Editing an antibody Fv against a bacterial ABM domain-containing protein

The surface covered by this antibody Fv lay where a helical stretch of the target, a bacterial ABM domain-containing protein, met neighbouring strands and loops. It mixed leucines, isoleucines and methionines with polar and charged side chains. Nothing here was measured: both the structures and the effects on binding came from computation.

Target sequence: MVTHLHVGFKIKNYEQWKQGYDASAKLRKASGEISFQVFRNVDDPNTVTVLSAQKSAEKVQAFLDSPDLKARMKAAGIIEMGRMLIMEQMDSGTH

Starting Fv: VH: QVQLVQSGAEVKKPGASVKVSCETSGYSFLVRPISWVRQAPGHGLEWMGWILAIMDTTNYAQKLQGRVTMTTDTSTSTAYMELRSLRSDDTAVYYCARGLYNFEPAKYWGQGTLVTVSS VL: DIQMTQSPSSVSASVGDRVTITCRASQGISNGLAWFQHKPGKAPKLLIYAASSLQSGVPSRFSGSGSGTDFTLTISSLQPEDFATYYCQQGYTRRYTFGQGTRLEIK

Folding the sequences together gives this model.
């Protein structure tokens, strides 16, 4: 079943963070990421939210257990991590 | 399977320090805060603080500010709680605990560590 | 820090009784409230999270309600294994706090 992640970060600099985020794309895909959306808070542009669709909870767990994840997040300029939500998608659409 | 295994009981004198360990297994250690909770004899549960390893951030209960230090060792997935300047009313069972996801209420608990402070 | 006040401090009840325990926060905490069961010699057990959501594996006789400052844990039909001390905990702020506890005893 597809699992959705919602996670927020406070970051030093968006361009620095985005470079690190983009550099991890192959690793995230190999770990089961199907799609992602990145949002910046309009009132605080150094707060970002990522919505990620994942193939399975087990593969997400393996990614989160990666030994170098802490170093990569620090290098990307993440200064705080907000609540991570594991969600089930109930609906989607376009108009 | 998430497991939290704590270090053994300790006996300390007033003014000393104690450091309790909590070795975790199962879900990712880095992204899930480890909380420390204690219970003195005849008293209720008291939240002491938490540590989030991936950010090296801590948050302590107001009354313990300055006396408590929480640390982690990422290579062993172990959290530590050090309480300094011990007093007799620090005698308690100390628990480590964590939720299924970060900042969720704690579902998983260690077995508890009795710390006795006596002269 | 947010103060959490439980009522009553203890309750004596019989198997089959309906038991209600209340918890009041010193300021609004939305639905950021959990309920725990604690038995001597065991680690605390999570019963309810987000004020009203039943934790997996917890019997359906347990229920939670409320939001804001006033919260209730209800055991609809008390069983012998339910004799324990019950705690509310707010997790709305990052400095969590427990209520003082409610001891549920067999009558």

Binder residues are marked HC (heavy chain) or LC (light chain), and unmarked residues belong to the target. Numbering is sequential along each chain. At the outset, CDR-H1 lay against Gln61, Leu64 and Asp65, CDR-H2 ran from Leu69 to Ile79, and CDR-H3 followed Gly82 to Ile86. Each candidate was compared with the baseline, the best design up to that point.

1. LC G91Q made no appreciable difference to predicted binding. LC Gly91, in CDR-L3, had only grazed Arg83, and the glutamine found no lasting partner. Its amide apparently had nothing to contribute from there, and the baseline stayed.

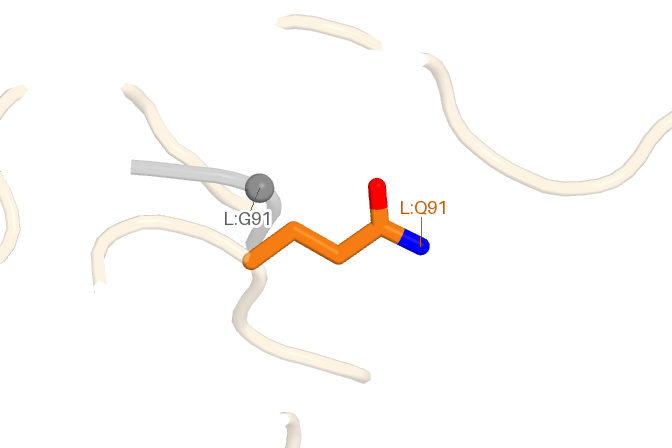
LC G91Q, with no target residue near enough to draw; in the close-ups, old side chains are gray, new ones orange and target residues blue. In every panel, a dashed line is a polar contact in that particular model; the text counts only contacts that most of the models share.

2. HC L30Y was predicted to bind worse and was dropped. HC Leu30, in CDR-H1, had rested lightly against Leu64, Ser66, Leu69 and Lys70. The tyrosine variant could not be placed reliably on the target, so its contacts were unknown. A rigid ring may have been too bulky for the space.

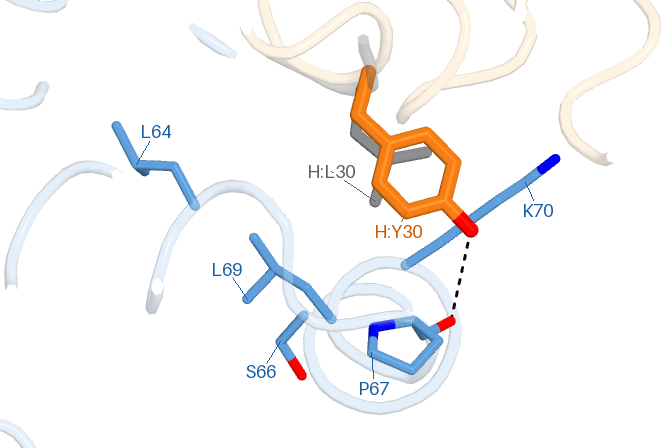
HC L30Y beside Leu64, Ser66, Pro67, Leu69 and Lys70.

3. HC L30F + D56T gave a large predicted loss. The pair put another ring at HC position 30 and removed the salt bridge from HC Asp56 to Lys70, which a neutral threonine cannot replace. Either could have hurt, but the binding mode was too uncertain to interpret. Neither edit was kept.

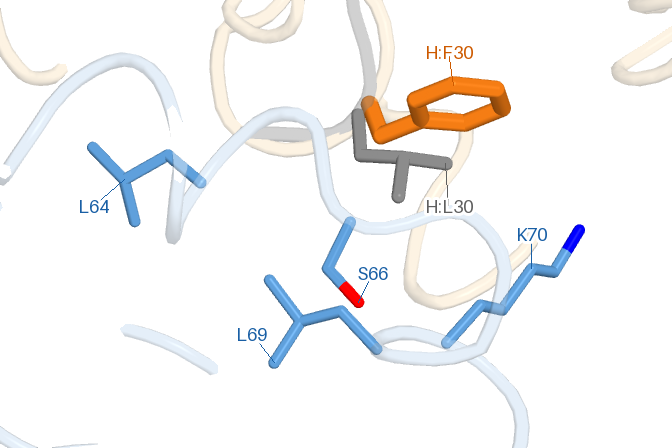
HC L30F, with the variant laid onto the earlier design's pose, near Leu64, Ser66, Leu69 and Lys70.

4. HC L30I was a poorer predicted binder and was set aside. Again no trustworthy pose emerged. Isoleucine matches leucine in size and hydrophobicity but branches closer to the backbone, so bulk alone could not explain the results here. Leucine's particular shape seemed to matter, despite its light contacts.

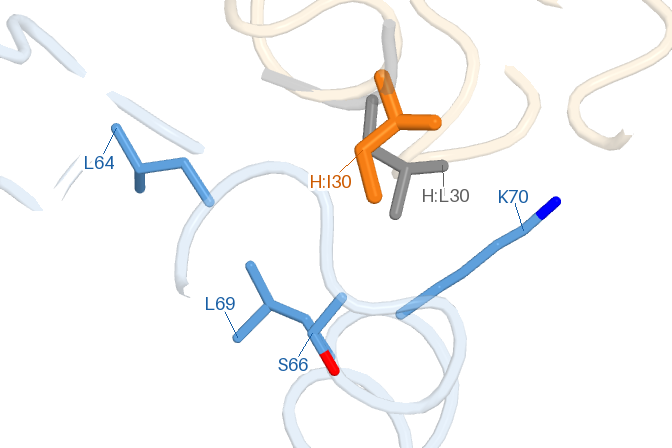
HC L30I among Leu64, Ser66, Leu69 and Lys70.

5. HC S28G + Y101S was predicted to bind far better and became the baseline. HC Ser28 had hydrogen-bonded to Asp65 and the Leu64 backbone while leaning on Leu64; the glycine bonded to Asp65 through its own backbone. In CDR-H3, HC Tyr101 had lain against Ile86, whereas the serine hydrogen-bonded to the Met84 backbone. Smaller residues may have let the loops seat more comfortably, though neither edit could be credited alone.

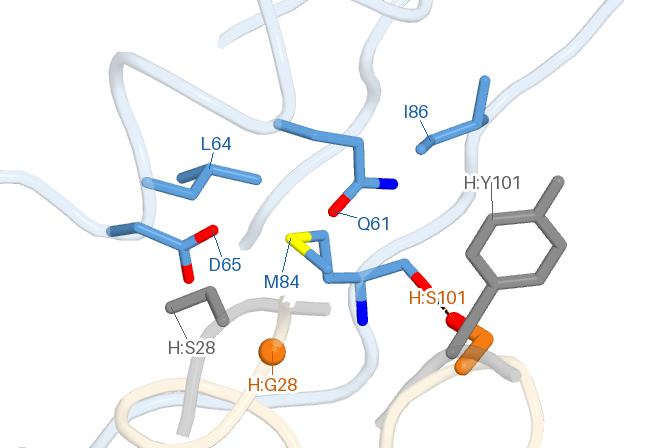
HC S28G + Y101S with Gln61, Leu64, Asp65, Met84 and Ile86.

6. For HC R32P + LC G91L, the predicted effect was strongly negative. HC Arg32 had been brushing Gln61, Met84 and Ile86, and neither new residue held a target contact. HC Tyr27 lost Gln61, HC Gly28 lost its bond to Asp65, and HC Met55 traded Ile79 for Met73. Proline restricts the backbone and may have distorted CDR-H1, although a contribution from the LC edit could not be excluded. Both were discarded.

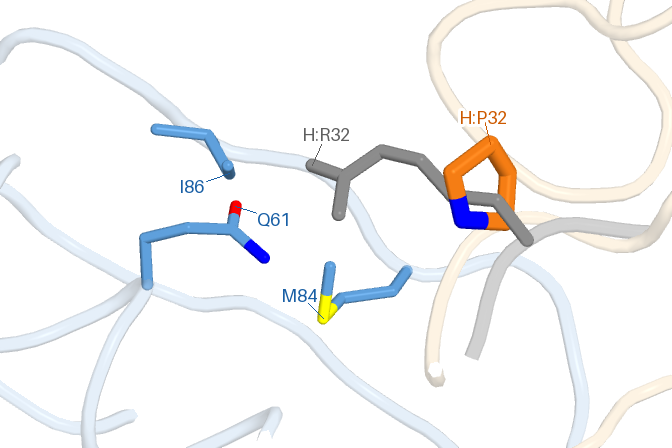
HC R32P near Gln61, Met84 and Ile86.

7. HC I54Y + N102Q was a much poorer predicted binder and went no further. HC Ile54 had nestled against Leu69, Lys70 and Met73. HC Asn102 had lain along Arg83 and Met84, hydrogen-bonding to the backbone of Gly82 and Met84. With no dependable pose, the cause stayed open: the ring may have crowded the helix, or the longer amide may have overshot its partners.

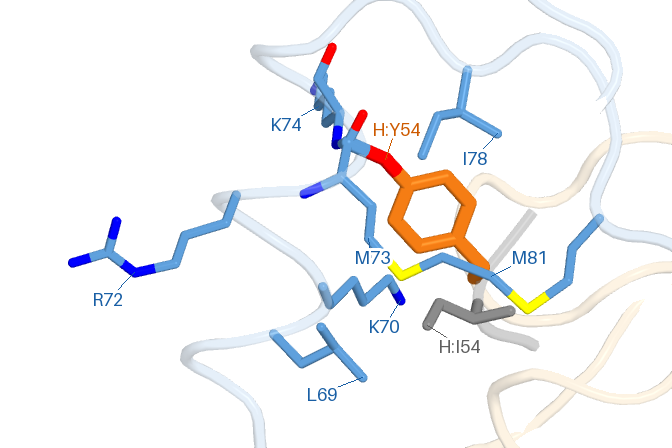
HC I54Y with Leu69, Lys70, Arg72, Met73, Lys74, Ile78 and Met81.

8. HC I54V + F103Y brought a predicted gain, and both edits were carried forward. Valine, one carbon smaller, kept the contacts with Leu69, Lys70 and Met73, and HC Leu30 now settled against Leu69. HC Phe103 had covered Gly82 and Arg83; the tyrosine stayed on Arg83. A slightly closer fit against the helix was plausible, but the two edits were not separated.

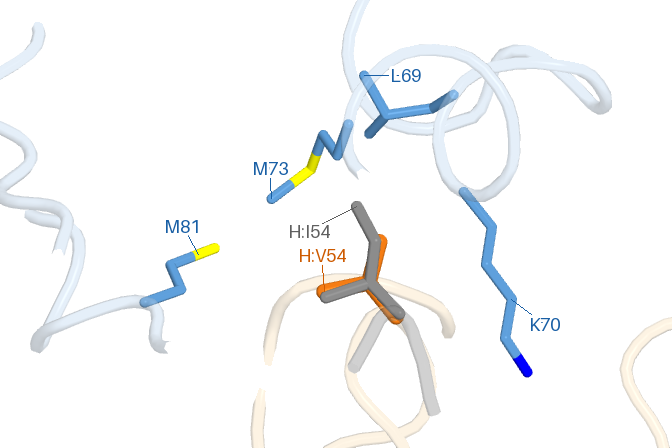
HC I54V against Leu69, Lys70, Met73 and Met81.

9. HC V31W was predicted to be very harmful. HC Val31 had sat on the hydrophobic patch of Leu64, Met81 and Met84. Tryptophan kept these, reached Val7, Leu69 and Met73, and hydrogen-bonded to the Leu64 backbone. However, HC Leu30 lost Leu69, HC Val54 lost Lys70, and HC Met55 shifted from Ile79 to Met81. The indole probably made its extra contacts by displacing well-placed neighbours, and valine was retained.

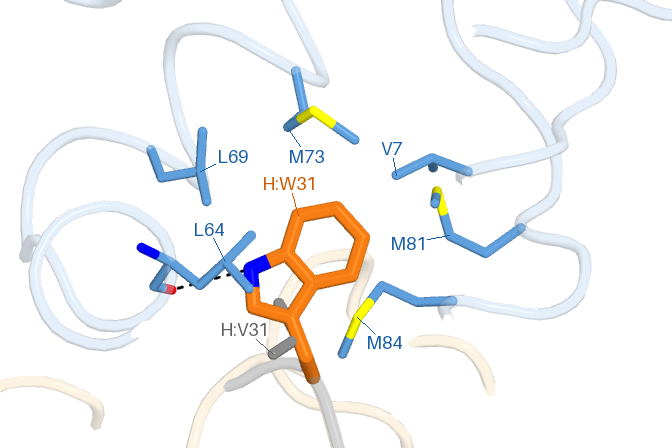
HC V31W among Val7, Leu64, Leu69, Met73, Met81 and Met84.

10. LC G32E was predicted to be harmless but no help, and was not adopted. Neither glycine nor glutamate at this CDR-L1 position engaged the target steadily, so the added charge presumably had no partner within reach.

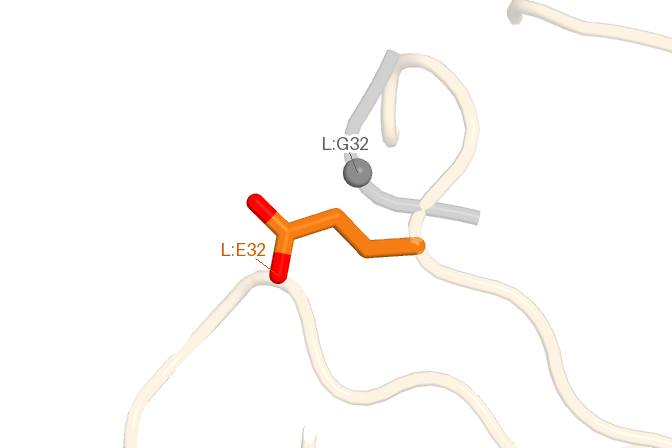
LC G32E, with no target residue close enough to be drawn.

11. HC M55L was a better predicted binder and took over as the baseline. The methionine had touched Ile78 and Ile79. Leucine kept Ile78, gave up Ile79 and met Met73, Glu80 and Met81, while HC Asp56 gained a salt bridge to Lys74. The compact, branched side chain seemed to fit better between helix and strand, and as a lone edit it could take the credit.

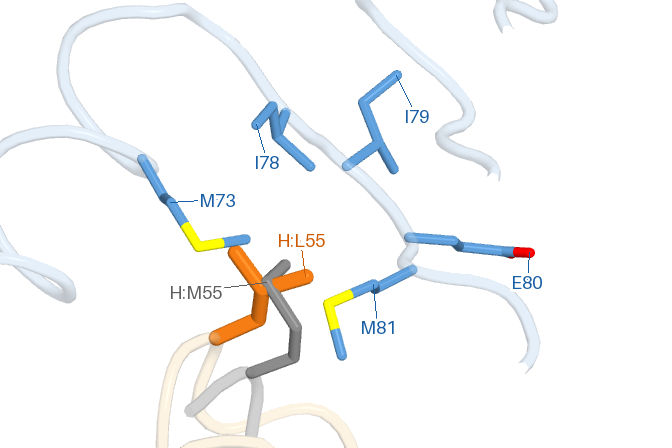
HC M55L with Met73, Ile78, Ile79, Glu80 and Met81.

12. HC R32L + Y103D left predicted binding about level, so the baseline stood. HC Arg32 had skimmed Gln61 and Ile86, and the leucine only skimmed Met84. HC Tyr103 had been lying on Arg83 and Leu85; aspartate kept Arg83 and added a salt bridge to it. HC Tyr27 also gained Leu64, and HC Asn102 gained contact with Arg83 and a bond to the Gly82 backbone. Charge pairing may have made up for the missing ring, though opposing effects of the two edits were also possible.

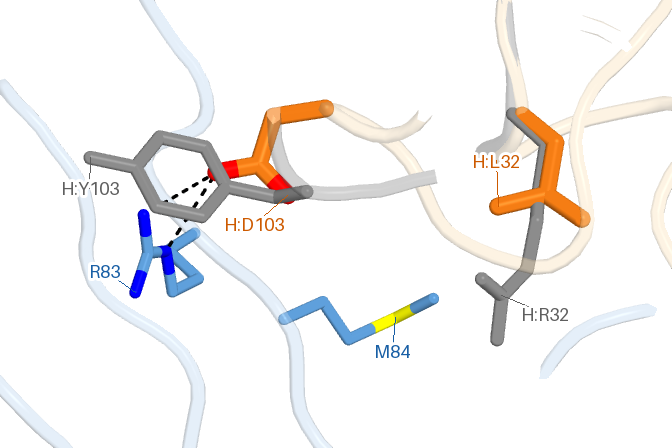
HC Y103D + R32L near Arg83 and Met84, with the old binder laid onto the new pose.

13. The predicted effect of HC P33Q + S101L was positive, and the pair entered the baseline. Neither proline nor glutamine at HC position 33 held a target contact. HC Ser101 had by now lost its own, and the leucine just reached Ile86. The clearer changes were next door: HC Arg32 hydrogen-bonded to Gln61, and HC Asn102 engaged Arg83 and the Gly82 backbone, although HC Leu52 left Met81. The gain was probably indirect, through the shape of one or both loops.

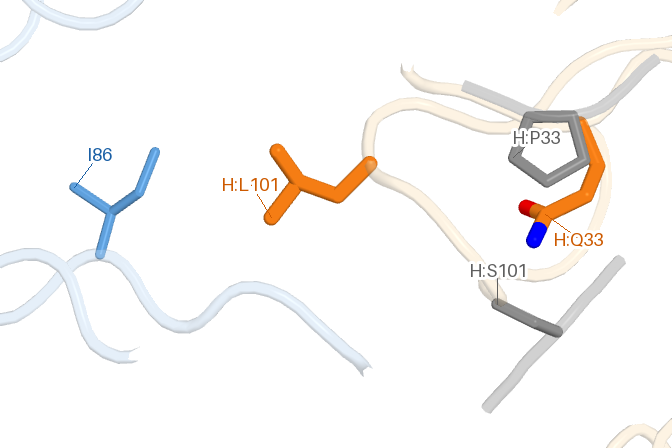
HC S101L + P33Q with Ile86, the old binder laid onto the new pose.

14. HC L30I + Y103H was predicted to bind much worse and was rejected. HC Leu30 had contacted Asp65 and Leu69; isoleucine kept only Leu69. HC Tyr103 had covered Gly82 and Arg83 and hydrogen-bonded to Arg83 and the Met81 backbone, whereas histidine merely brushed Met81 and Gly82. HC Tyr27 gained Leu64 and Ile86, but the hydrogen bonds from HC Arg32 to Gln61, HC Ala53 to Lys70 and HC Asn102 to Gly82 disappeared. The isoleucine edit had already been unfavourable alone, and letting go of Arg83 may have added to the loss.

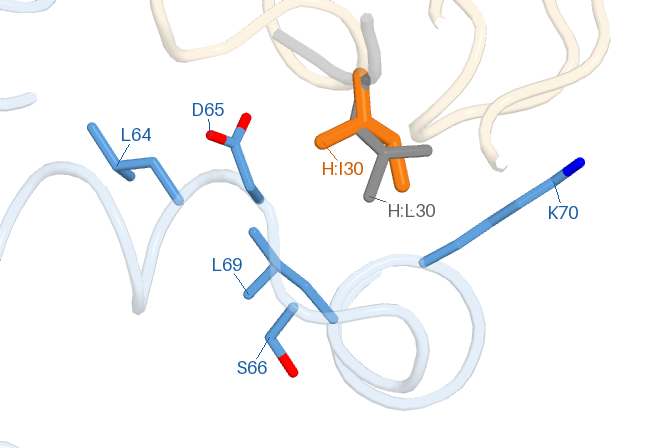
HC L30I beside Leu64, Asp65, Ser66, Leu69 and Lys70.

15. HC V54S produced a predicted loss, so valine stayed. Serine held Met73 but lost Leu69 and Lys70. The surroundings rearranged: HC Arg32 switched from Gln61 to the Arg83 backbone, HC Leu55 left Met81 and HC Asn102 left Arg83, while HC Tyr27 met Ile86 and HC Leu30 met Lys70. A small polar group was probably a poor match for this largely nonpolar helix face.

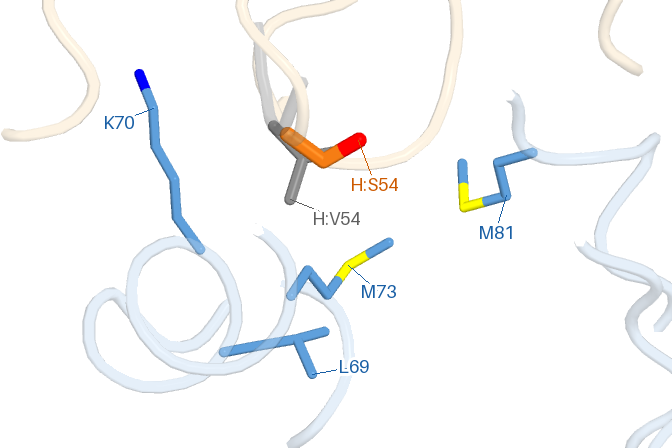
HC V54S with Leu69, Lys70, Met73 and Met81.

16. HC R32T + V54G was also predicted to bind worse and was not kept. Threonine lost the hydrogen bond to Gln61, and glycine gave up valine's close fit for glancing contacts with Lys70, Met73 and Lys74. HC Leu30 moved from Asp65 to Lys70, and HC Asn102 lost Arg83 and its Met84 bond, although HC Tyr27 gained Leu64 and HC Leu101 gained Met84. The result fitted a need for hydrophobic volume at HC position 54, but the threonine's share was unknown.

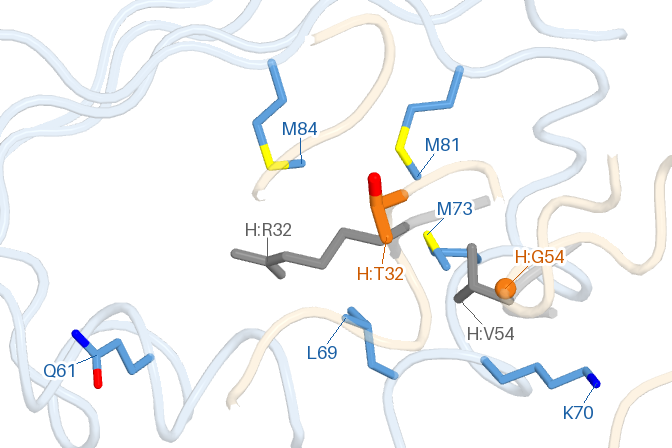
HC V54G + R32T with Gln61, Leu69, Lys70, Met73, Met81 and Met84.

The best design overall was candidate 13, carrying HC S28G + P33Q + I54V + M55L + S101L + F103Y, with leucine replacing the original tyrosine at HC position 101. It was predicted to bind far better than the start, and its interface was modelled with confidence.

Final Fv: VH: QVQLVQSGAEVKKPGASVKVSCETSGYGFLVRQISWVRQAPGHGLEWMGWILAVLDTTNYAQKLQGRVTMTTDTSTSTAYMELRSLRSDDTAVYYCARGLLNYEPAKYWGQGTLVTVSS VL: DIQMTQSPSSVSASVGDRVTITCRASQGISNGLAWFQHKPGKAPKLLIYAASSLQSGVPSRFSGSGSGTDFTLTISSLQPEDFATYYCQQGYTRRYTFGQGTRLEIK

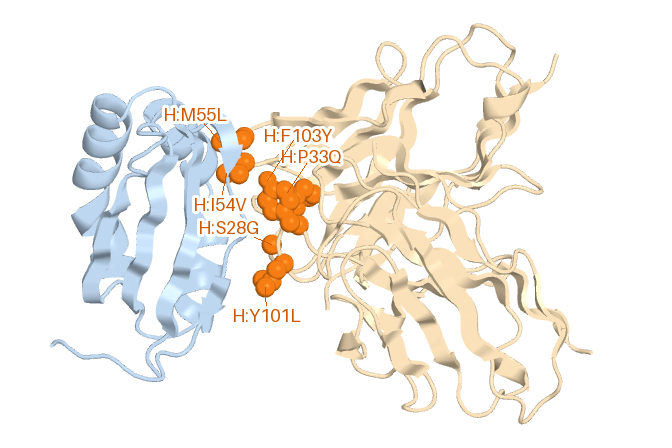
The final complex, with the target pale blue, the binder pale orange and side chains that differ from the start as orange spheres.

For this target, the predictions favoured compact aliphatic side chains at the centre of the interface: HC Val31 on Leu64, Met81 and Met84, HC Leu30 on Leu69, HC Val54 on Leu69, Lys70 and Met73, and HC Leu55 between Met73 and the strand.

Around that core, the preferred design had HC Gly28 bonding to Asp65, HC Arg32 to Gln61, and an acid at HC position 56 pairing with Lys70 and Lys74. CDR-H3 used the short amide of HC Asn102 to bind exposed target backbone, and HC Tyr103 to cover Arg83, where aspartate was tolerated in one paired edit. The light chain contributed a salt bridge from LC Arg94 to Glu80, and the edits tried elsewhere on it brought no predicted gain.

The predictions argued against large rings at HC positions 30 and 31, isoleucine at HC position 30 and serine at HC position 54. Tyrosine or glycine at HC position 54, proline at HC position 32 and histidine at HC position 103 were also suspect, though each was seen only alongside another edit.